# Exploring a nanobody interface with MsrA

Our target is a bacterial peptide methionine sulfoxide reductase, MsrA: MKFVIISLLAQLALSAPVYKKAVFAGGCFWCMEPPFDKQPGVIATISGYSGGESSSATYQDVSSGLTKHIEAIEVTYDPKKVTYKKLLDIFWRQVNPTDSKGQFVDRGYHYTTAIFTTNEKEKTTAEQSKKEVQKYFKRKVITPIIPLKKFYPAEAYHQDYYKKNPIRYKFYRFNSGRDQYLNKIWN

Our starting binder is this nanobody: DVQLVESGGGLVQAGGSLRLSCAASGFTKRIINDYWGRQAPGKGREWVSGINWDGSDTAYASSVKGRFTISRDNAKNTLYLQMNNLKPEDTALYYCVKEYETPYGPSYNLDENAYWGQGTQVTVSS

Predicted starting complex, target first:
């Protein structure tokens, strides 16, 4: 009786899900949340900042250029349902990776692209993915692959912006030129 | 049959006002967001204003902000655009768009999952 109960509980504990996190910068983080939120196996997205050295990152400081932080998203995912490679494929389909000065209507360093990696396996996979995606772009893919130091969540106002502000989000997204460019590349 | 009928267009002098209406009937799907768009001769389509079903979220193109006001009357099933201080640049065909609900949540594009009106002409003389 006791040994059967212990075995069953141990089996249940061994089946608990282990989630991973990936960090991408693709310009305005309002635009980056929806395509990842739609992907089965993605548990959550958080808009924020990374790439700078300031431990206190705010929207005002980042957008003013006072730090080297750029807008980024943190994607929490179940690796049994979606791979890091698949998340990279989503990322490339959301950006102009040949633009070193911003993304679409959003100009400036804090709107540039990057892939932030947490280990060598992510780095190797991202580098291979970057080589493979080059064939879709006439200009050189210049998105840097950078070791992640720390990810700083943005203010609550910025989280799930497209869900909270569907009209404001759609007007911004349409006028940004992002969808018009992506349609030319991928359709 | 779904029908969207715009009215209230016409010829007006610069500085004047018009009120556009979009009367809607025949929907089998729930409408969640309403929009006004316009297209001037020789120009691309421009989204002018939008409003969600309860009016809690609105947006305006920068070219019309402060001059135009979107509203809806759910009892009459009618969408409105109040246009004040009209300029010659506002000359266009104005059309309403009504976005319907899907199981997948809100669309990311203004023209997905939507019904479109035929439009009403607004002409602003200098």
């Amino acid at each position: 009786m006791k040994f059967v109960i212990i075995s069953l509980l141990a089996q249940l504990a061994l089946s608990a899900p282990v989630y991973k996190k990936a960090v991408f910068a693709g310009g305005c983080f309002w635009c980056m949340e929806p395509p990842f939120d739609k992907q089965p196996g993605v548990i959550a997205t958080i808009s924020g900042y990374s790439g700078g050295e300031s431990s206190s990152a705010t929207y005002q400081d980042v957008s003013s250029g006072l730090t080297k932080h750029i807008e980024a998203i943190e994607v929490t995912y179940d690796p049994k349902k979606v791979t890091y490679k698949k998340l990279l494929d989503i990322f490339w389909r959301q950006v102009n990776p040949t633009d070193s000065k911003g993304q679409f209507v959003d100009r400036g360093y804090h709107y540039t692209t990057a892939i932030f990696t947490t280990n060598e396996k992510e780095k190797t996979t991202a580098e291979q993915s970057k080589k493979e995606v080059q064939k879709y772009f006439k200009r050189k893919v210049i998105t840097p692959i950078i070791p992640l130091k720390k990810f700083y969540p943005a203010e609550a106002y910025h989280q799930d912006y497209y869900k909270k502000n569907p009209i404001r989000y759609k007007f911004y997204r349409f006028n940004s030129g992002r969808d018009q460019y992506l349609n030319k590349i991928w359709n | 049959d779904v029908q969207l009928v715009e009215s209230g267009g016409g010829l007006v002098q610069a500085g004047g006002s018009l009120r556009l209406s979009c009367a809607a009937s025949g929907f089998t799907k729930r409408i969640i967001n309403d929009y006004w768009g316009r297209q001037a001769p020789g120009k691309g389509r421009e989204w002018v204003s939008g409003i969600n079903w309860d009016g809690s979220d609105t947006a305006y193109a920068s070219s019309v902000k402060g001059r135009f006001t979107i509203s809806r009357d759910n009892a009459k099933n009618t969408l409105y655009l109040q246009m004040n201080n009209l300029k010659p640049e506002d000359t266009a065909l104005y059309y309403c768009v009504k976005e319907y609900e899907t199981p997948y949540g809100p669309s990311y594009n203004l023209d997905e999952n939507a019904y479109w009106g035929q439009g009403t002409q607004v002409t602003v003389s200098s």

Numbering runs sequentially along each chain, with no antibody scheme. The site is mostly helical: the binder's CDR1 and CDR2 gather around target Ile167, while CDR3 reaches target Lys170, Phe174 and a patch around Pro34. All structures and outcomes here are computed, and none is measured.

## The CDR2 and CDR3 contacts

Our first trial puts asparagine in place of Asp57, alanine in place of Thr58, leucine in place of Tyr108 and isoleucine in place of Leu110. The predicted grip loosens. No reliable pose emerges, but asparagine lacks the charge behind Asp57's salt bridge to target Arg168, which may contribute.

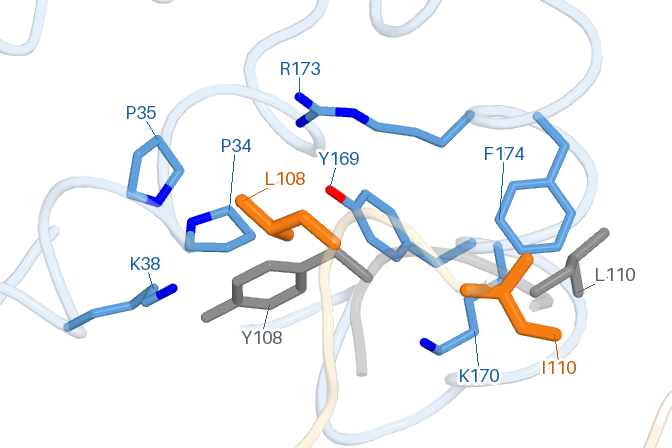
Leucine at binder 108 and isoleucine at 110 near target Pro34, Lys170 and Phe174, with old side chains gray, new ones orange and target residues blue. Each close-up shows one of several predicted models, with close polar atoms joined by dashes; the text follows the consensus of the predictions, so the two can differ.

Back on the starting design, we try leucine in place of Ile51 and tyrosine in place of Glu99. Predicted affinity falls. The placement is uncertain, though neutral tyrosine cannot reproduce Glu99's salt bridge to target Lys170.

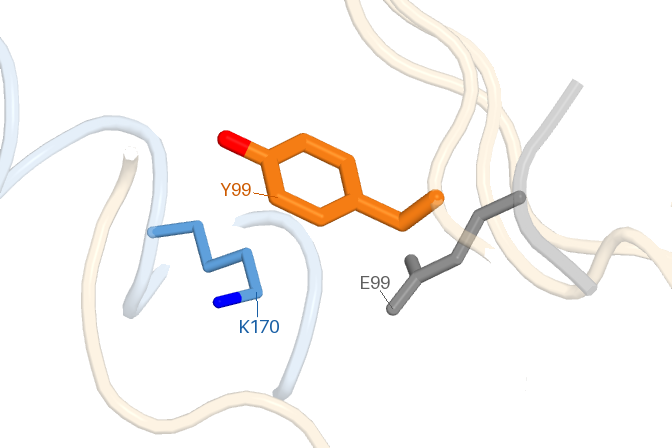
Tyrosine in place of binder Glu99, with target Lys170.

Next, leucine in place of Ile51 comes with lysine in place of Ala59. Contact is expected to weaken. Ala59 nestles against target Ile167, Arg168 and Phe171, where a long, positive side chain might be crowded or repelled, but we have no dependable pose to check.

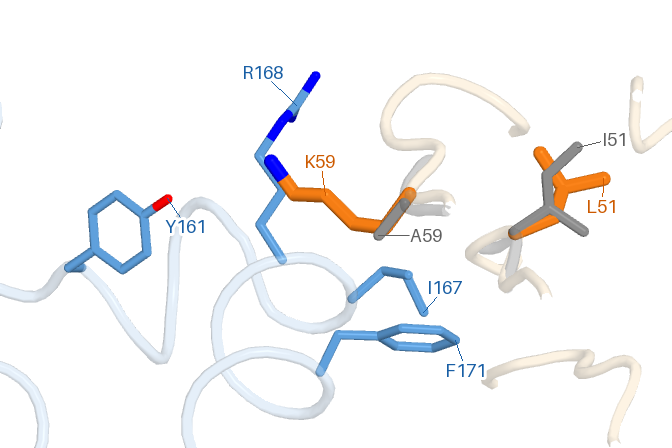
Lysine at binder 59 and leucine at 51, overlaid on the earlier pose near target Ile167, Arg168 and Phe171.

Now take threonine in place of Asn52 and tyrosine in place of Pro106. The modelled grip tightens, making this the best design so far. Threonine keeps the contact with target Ile167 and adds Pro166. Tyrosine rests on target Pro34 and Lys38, where proline made no lasting contact. Either addition could help by burying more surface.

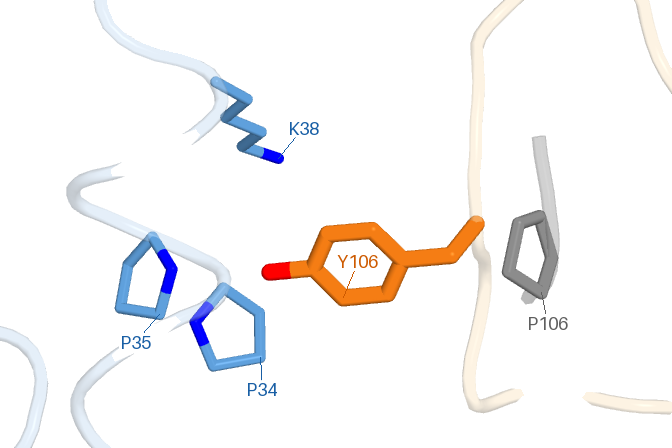
Tyrosine in place of binder Pro106 near target Pro34 and Lys38, with the old binder overlaid on the new pose.

From there we try histidine in place of Gly50, tryptophan in place of Ile51, arginine in place of Tyr106 and proline in place of Tyr108. Predicted affinity drops sharply. No convincing pose remains. Two tyrosines that lay against the target disappear while bulk arrives beside target Ile167, so several causes are plausible.

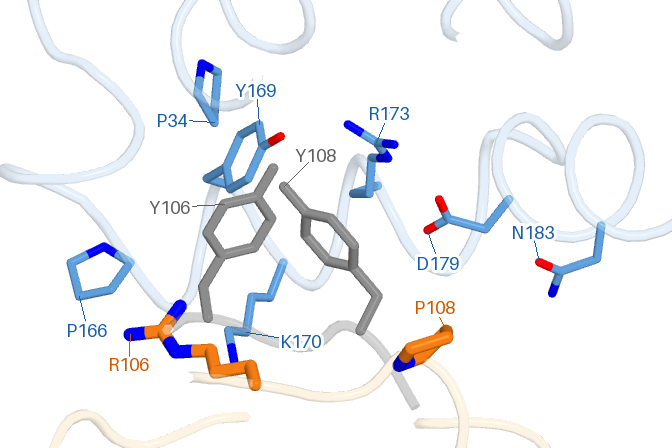
Arginine at binder 106 and proline at 108, overlaid on the earlier pose near target Pro34, Tyr169 and Arg173.

## Around target Ile167 and Arg168

With alanine in place of Ile51 and glutamine in place of Asp57, contact is predicted to weaken. Ile51 only grazes the target, whereas Asp57 hydrogen-bonds to the backbone of target Ile167 and Arg168 and pairs with the arginine's charge. Losing that carboxylate seems the likelier cause, although the variant's pose is unresolved.

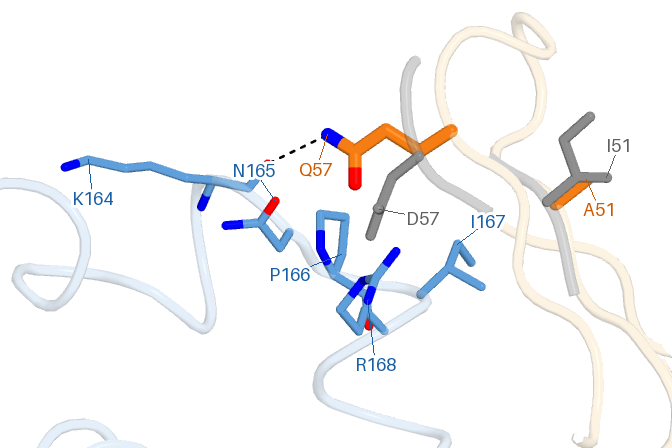
Glutamine at binder 57 and alanine at 51, near target Asn165 through Arg168.

The next trial puts isoleucine in place of Thr58 and lysine in place of Ala114. The computed grip tightens, and we carry both forward. Position 58 merely brushes target Ile167 and Arg168 before and after, and 114 has no steady contact, so the contacts do not explain the gain.

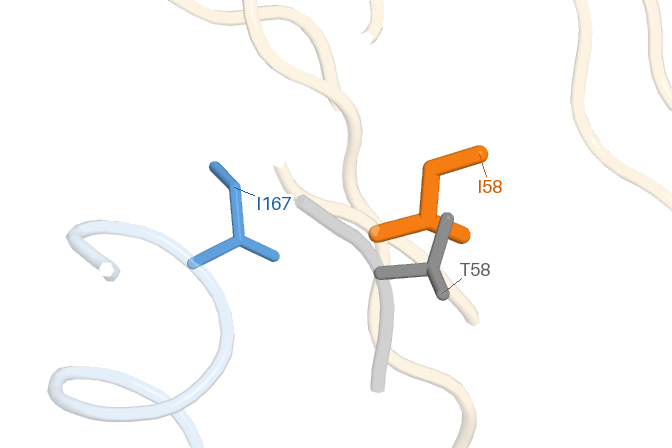
Isoleucine in place of binder Thr58, with target Ile167.

We follow with valine in place of Thr52 and aspartate in place of Tyr108. Predicted affinity is about level, and we keep neither. Valine, shaped like threonine, preserves the packing on target Pro166 and Ile167. Aspartate trades the ring's contacts with target Pro34, Pro35 and Lys38 for a salt bridge to Arg173, but sits near the like charge of Asp179. These effects may cancel.

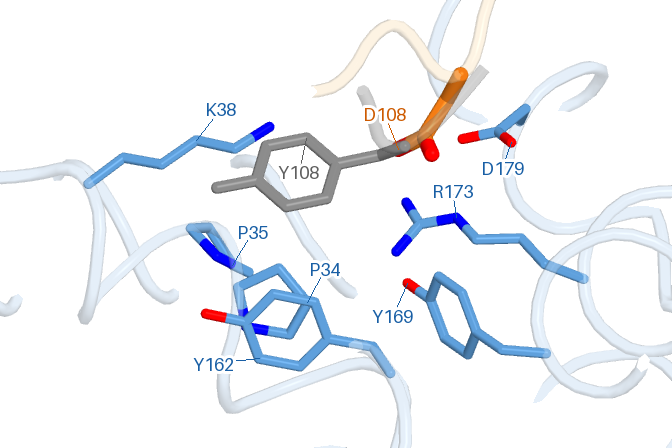
Aspartate in place of binder Tyr108, with target Pro34, Lys38, Arg173 and Asp179.

With histidine in place of Asp57 and leucine in place of Tyr106, contact is expected to weaken greatly. The variant has no trustworthy pose. It gives up both the acid that pairs with target Arg168 and a ring now modelled against target Tyr162 and Lys163.

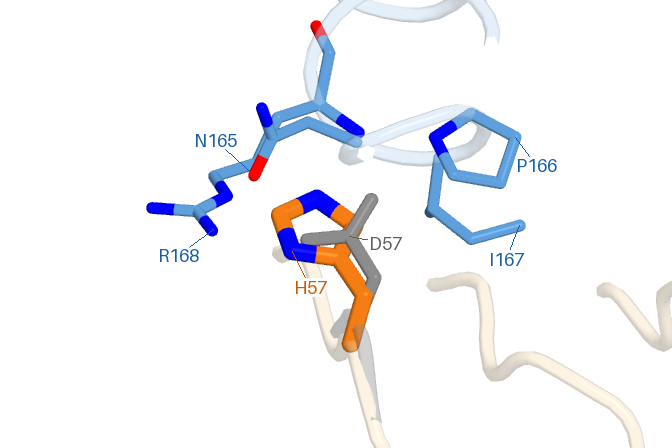
Histidine at binder 57, overlaid on the earlier pose beside target Asn165 through Arg168.

## Target Phe171 and the CDR3 tyrosines

Consider lysine in place of Ala59, serine in place of Tyr104, serine in place of Tyr106 and threonine in place of Ser107. The predicted grip loosens dramatically. Positions 104 and 107 had little or no contact, so suspicion falls on crowding at 59 and the missing ring at 106, without a firm pose to confirm either.

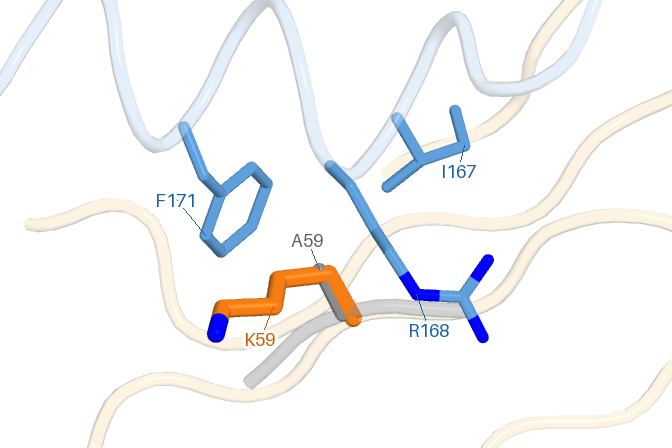
Lysine in place of binder Ala59, with target Ile167, Arg168 and Phe171.

Then come valine in place of Tyr35 and phenylalanine in place of Tyr106. Predicted affinity suffers a large loss. Tyr35 lay against target Ile167 and Phe171, and the shorter valine holds neither. Phenylalanine sits at target Pro35 and Lys38 instead of Tyr162 and Lys163. Binder Asp57 also stops packing against target Arg168, and new contacts from binder Ile58 and Glu99 apparently cannot compensate.

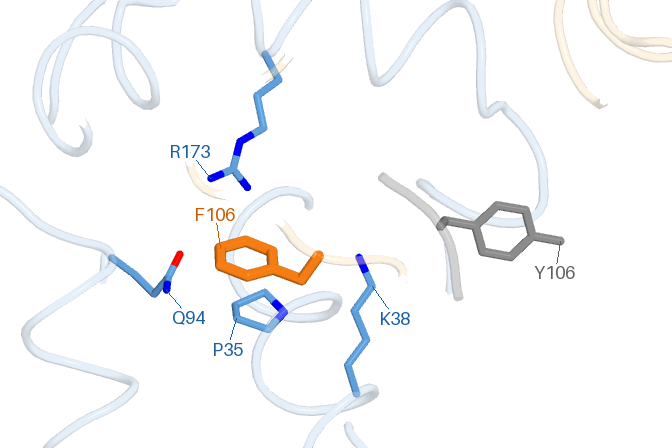
Phenylalanine in place of binder Tyr106 near target Pro35 and Lys38, with the old binder overlaid on the new pose.

## The backbone around target Pro166

With alanine in place of Asn33 and tryptophan in place of Asp57, modelled contact weakens severely. No pose is credible. Alanine shortens a side chain that touched target Ile167, and tryptophan brings a bulky, uncharged ring where a small acid accepted backbone hydrogen bonds.

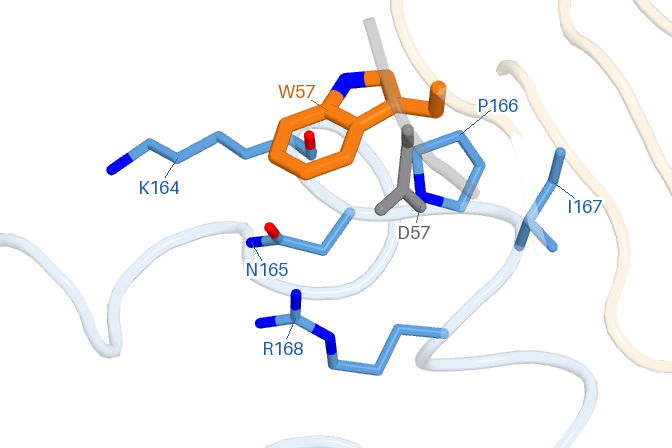
Tryptophan in place of binder Asp57, beside target Lys164 through Arg168.

Now we put serine in place of Asp57 and phenylalanine in place of Leu110. The computed grip loosens greatly. Serine only skims the target, with the hydrogen bonds and salt bridge gone, and binder Thr52 loses target Pro166. Phenylalanine adds target Phe171 to leucine's contacts with Lys170 and Phe174, seemingly to little avail.

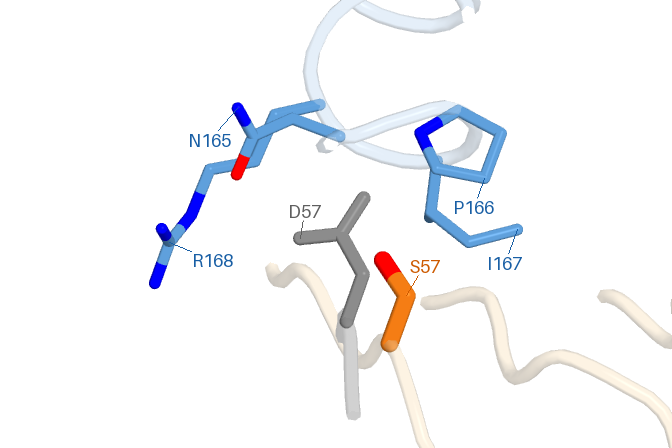
Serine in place of binder Asp57, beside target Asn165 through Arg168.

Another trial pairs serine in place of Asp57 with phenylalanine in place of Tyr108. Predicted affinity declines. Phenylalanine retains target Pro34 and Lys38, though not Pro35. Serine holds only target Pro166, which binder Thr52 again loses, so the missing polar bonds look like the main cost.

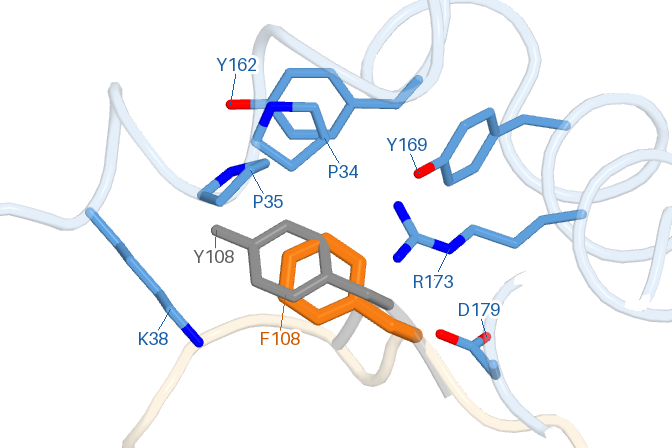
Phenylalanine in place of binder Tyr108, with target Pro34, Pro35 and Lys38.

With serine in place of Asp57 and aspartate in place of Ala59, contact is expected to weaken. Asp59 keeps alanine's packing and takes over the salt bridge to target Arg168. But the backbone hydrogen bonds vanish, and binder Tyr35 loses target Ile167, even as Tyr106 and Tyr108 gain contacts. I infer that Asp57 offers geometry as well as charge.

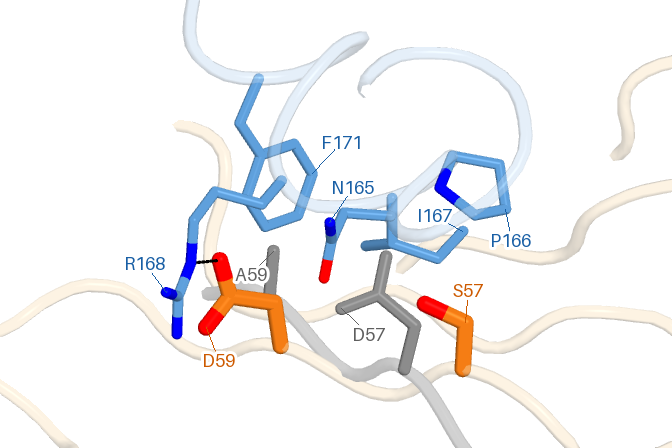
Serine at binder 57 and aspartate at 59, with target Ile167, Arg168 and Phe171.

## The rim and center of the site

Next come threonine in place of Ile32, aspartate in place of Glu101, glutamate in place of Pro103 and serine in place of Asn109. The predicted grip tightens, and this becomes the best design so far. None previously held the target, and only Ser109 now reaches it, lightly, at Lys170, Arg173 and Asp179. Binder Leu110 gains target Phe171, so the loop may settle differently, but no single mutation can take the credit.

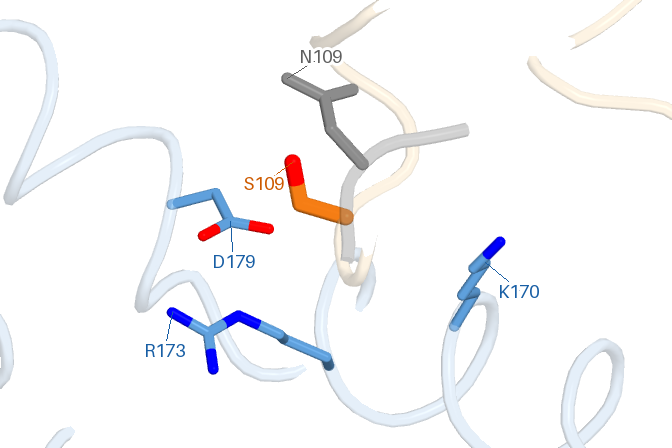
Serine in place of binder Asn109, with target Lys170, Arg173 and Asp179.

On that design we try glutamine in place of Tyr35, leucine in place of Asp57, leucine in place of Ala59 and isoleucine in place of Tyr108. Predicted affinity falls steeply. The pose is unresolved. Three mutations alter residues touching target Ile167, and leucine's side chain cannot make Asp57's polar bonds.

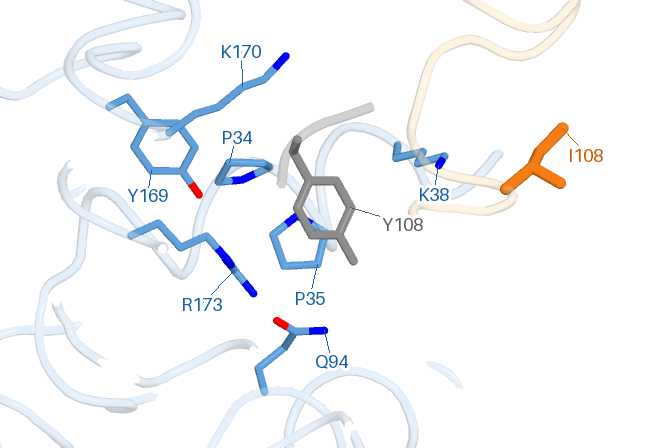
Isoleucine at binder 108, overlaid on the earlier pose near target Pro34, Lys38 and Arg173.

With lysine in place of Tyr35, glutamine in place of Ile58, arginine in place of Tyr106 and serine in place of Tyr108, modelled contact weakens drastically. We get no reliable placement. Three contacting rings go, including Tyr106, which by now hydrogen-bonds to target Pro34, Lys38 and Tyr162. A charge beside nonpolar target Ile167 and Phe171 may add to the cost.

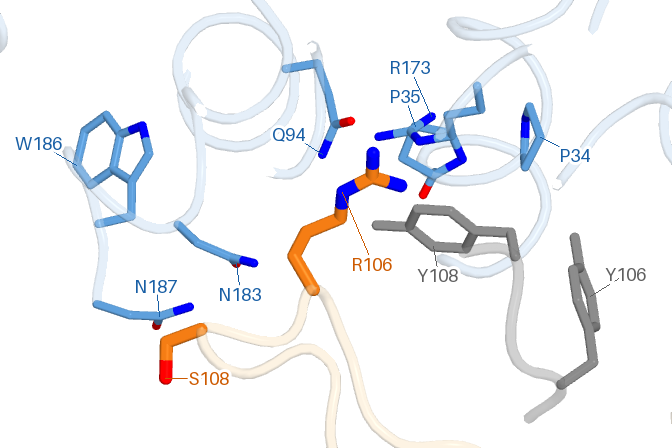
Arginine at binder 106 and serine at 108, overlaid on the earlier pose near target Pro34, Pro35 and Arg173.

## What this target wants

The best design overall carries Thr32, Thr52, Ile58, Asp101, Glu103, Tyr106, Ser109 and Lys114. Its predicted binding is far better than the start's, with moderate confidence in the interface.

Here is its sequence: DVQLVESGGGLVQAGGSLRLSCAASGFTKRITNDYWGRQAPGKGREWVSGITWDGSDIAYASSVKGRFTISRDNAKNTLYLQMNNLKPEDTALYYCVKEYDTEYGYSYSLDENKYWGQGTQVTVSS

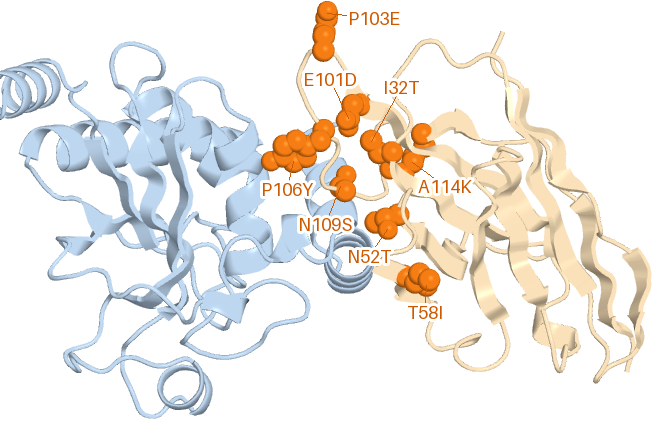
The final complex, with the target pale blue, the binder pale orange and side chains that differ from the start as orange spheres.

The predictions favor covering target Ile167, Phe171 and Phe174 with the binder's aromatic Tyr35, small Ala59 and nonpolar Leu110, alongside framework Trp47, which was never varied. They favor acids facing the target's positive charges: Glu99 at Lys170 and, above all, Asp57 at Arg168, where it also holds the backbone.

At the edges, the models favor a compact, branched residue at binder 52 and tyrosine at 106, reaching target Pro34, Lys38 and Tyr162. Binder 108 seems more forgiving, since a variant with aspartate there holds level.

The predictions discourage replacing binder Asp57, Tyr35 or Tyr106, or putting a long side chain at 59. Every variant that does so fares worse, although each carries other mutations, so these preferences remain inferences.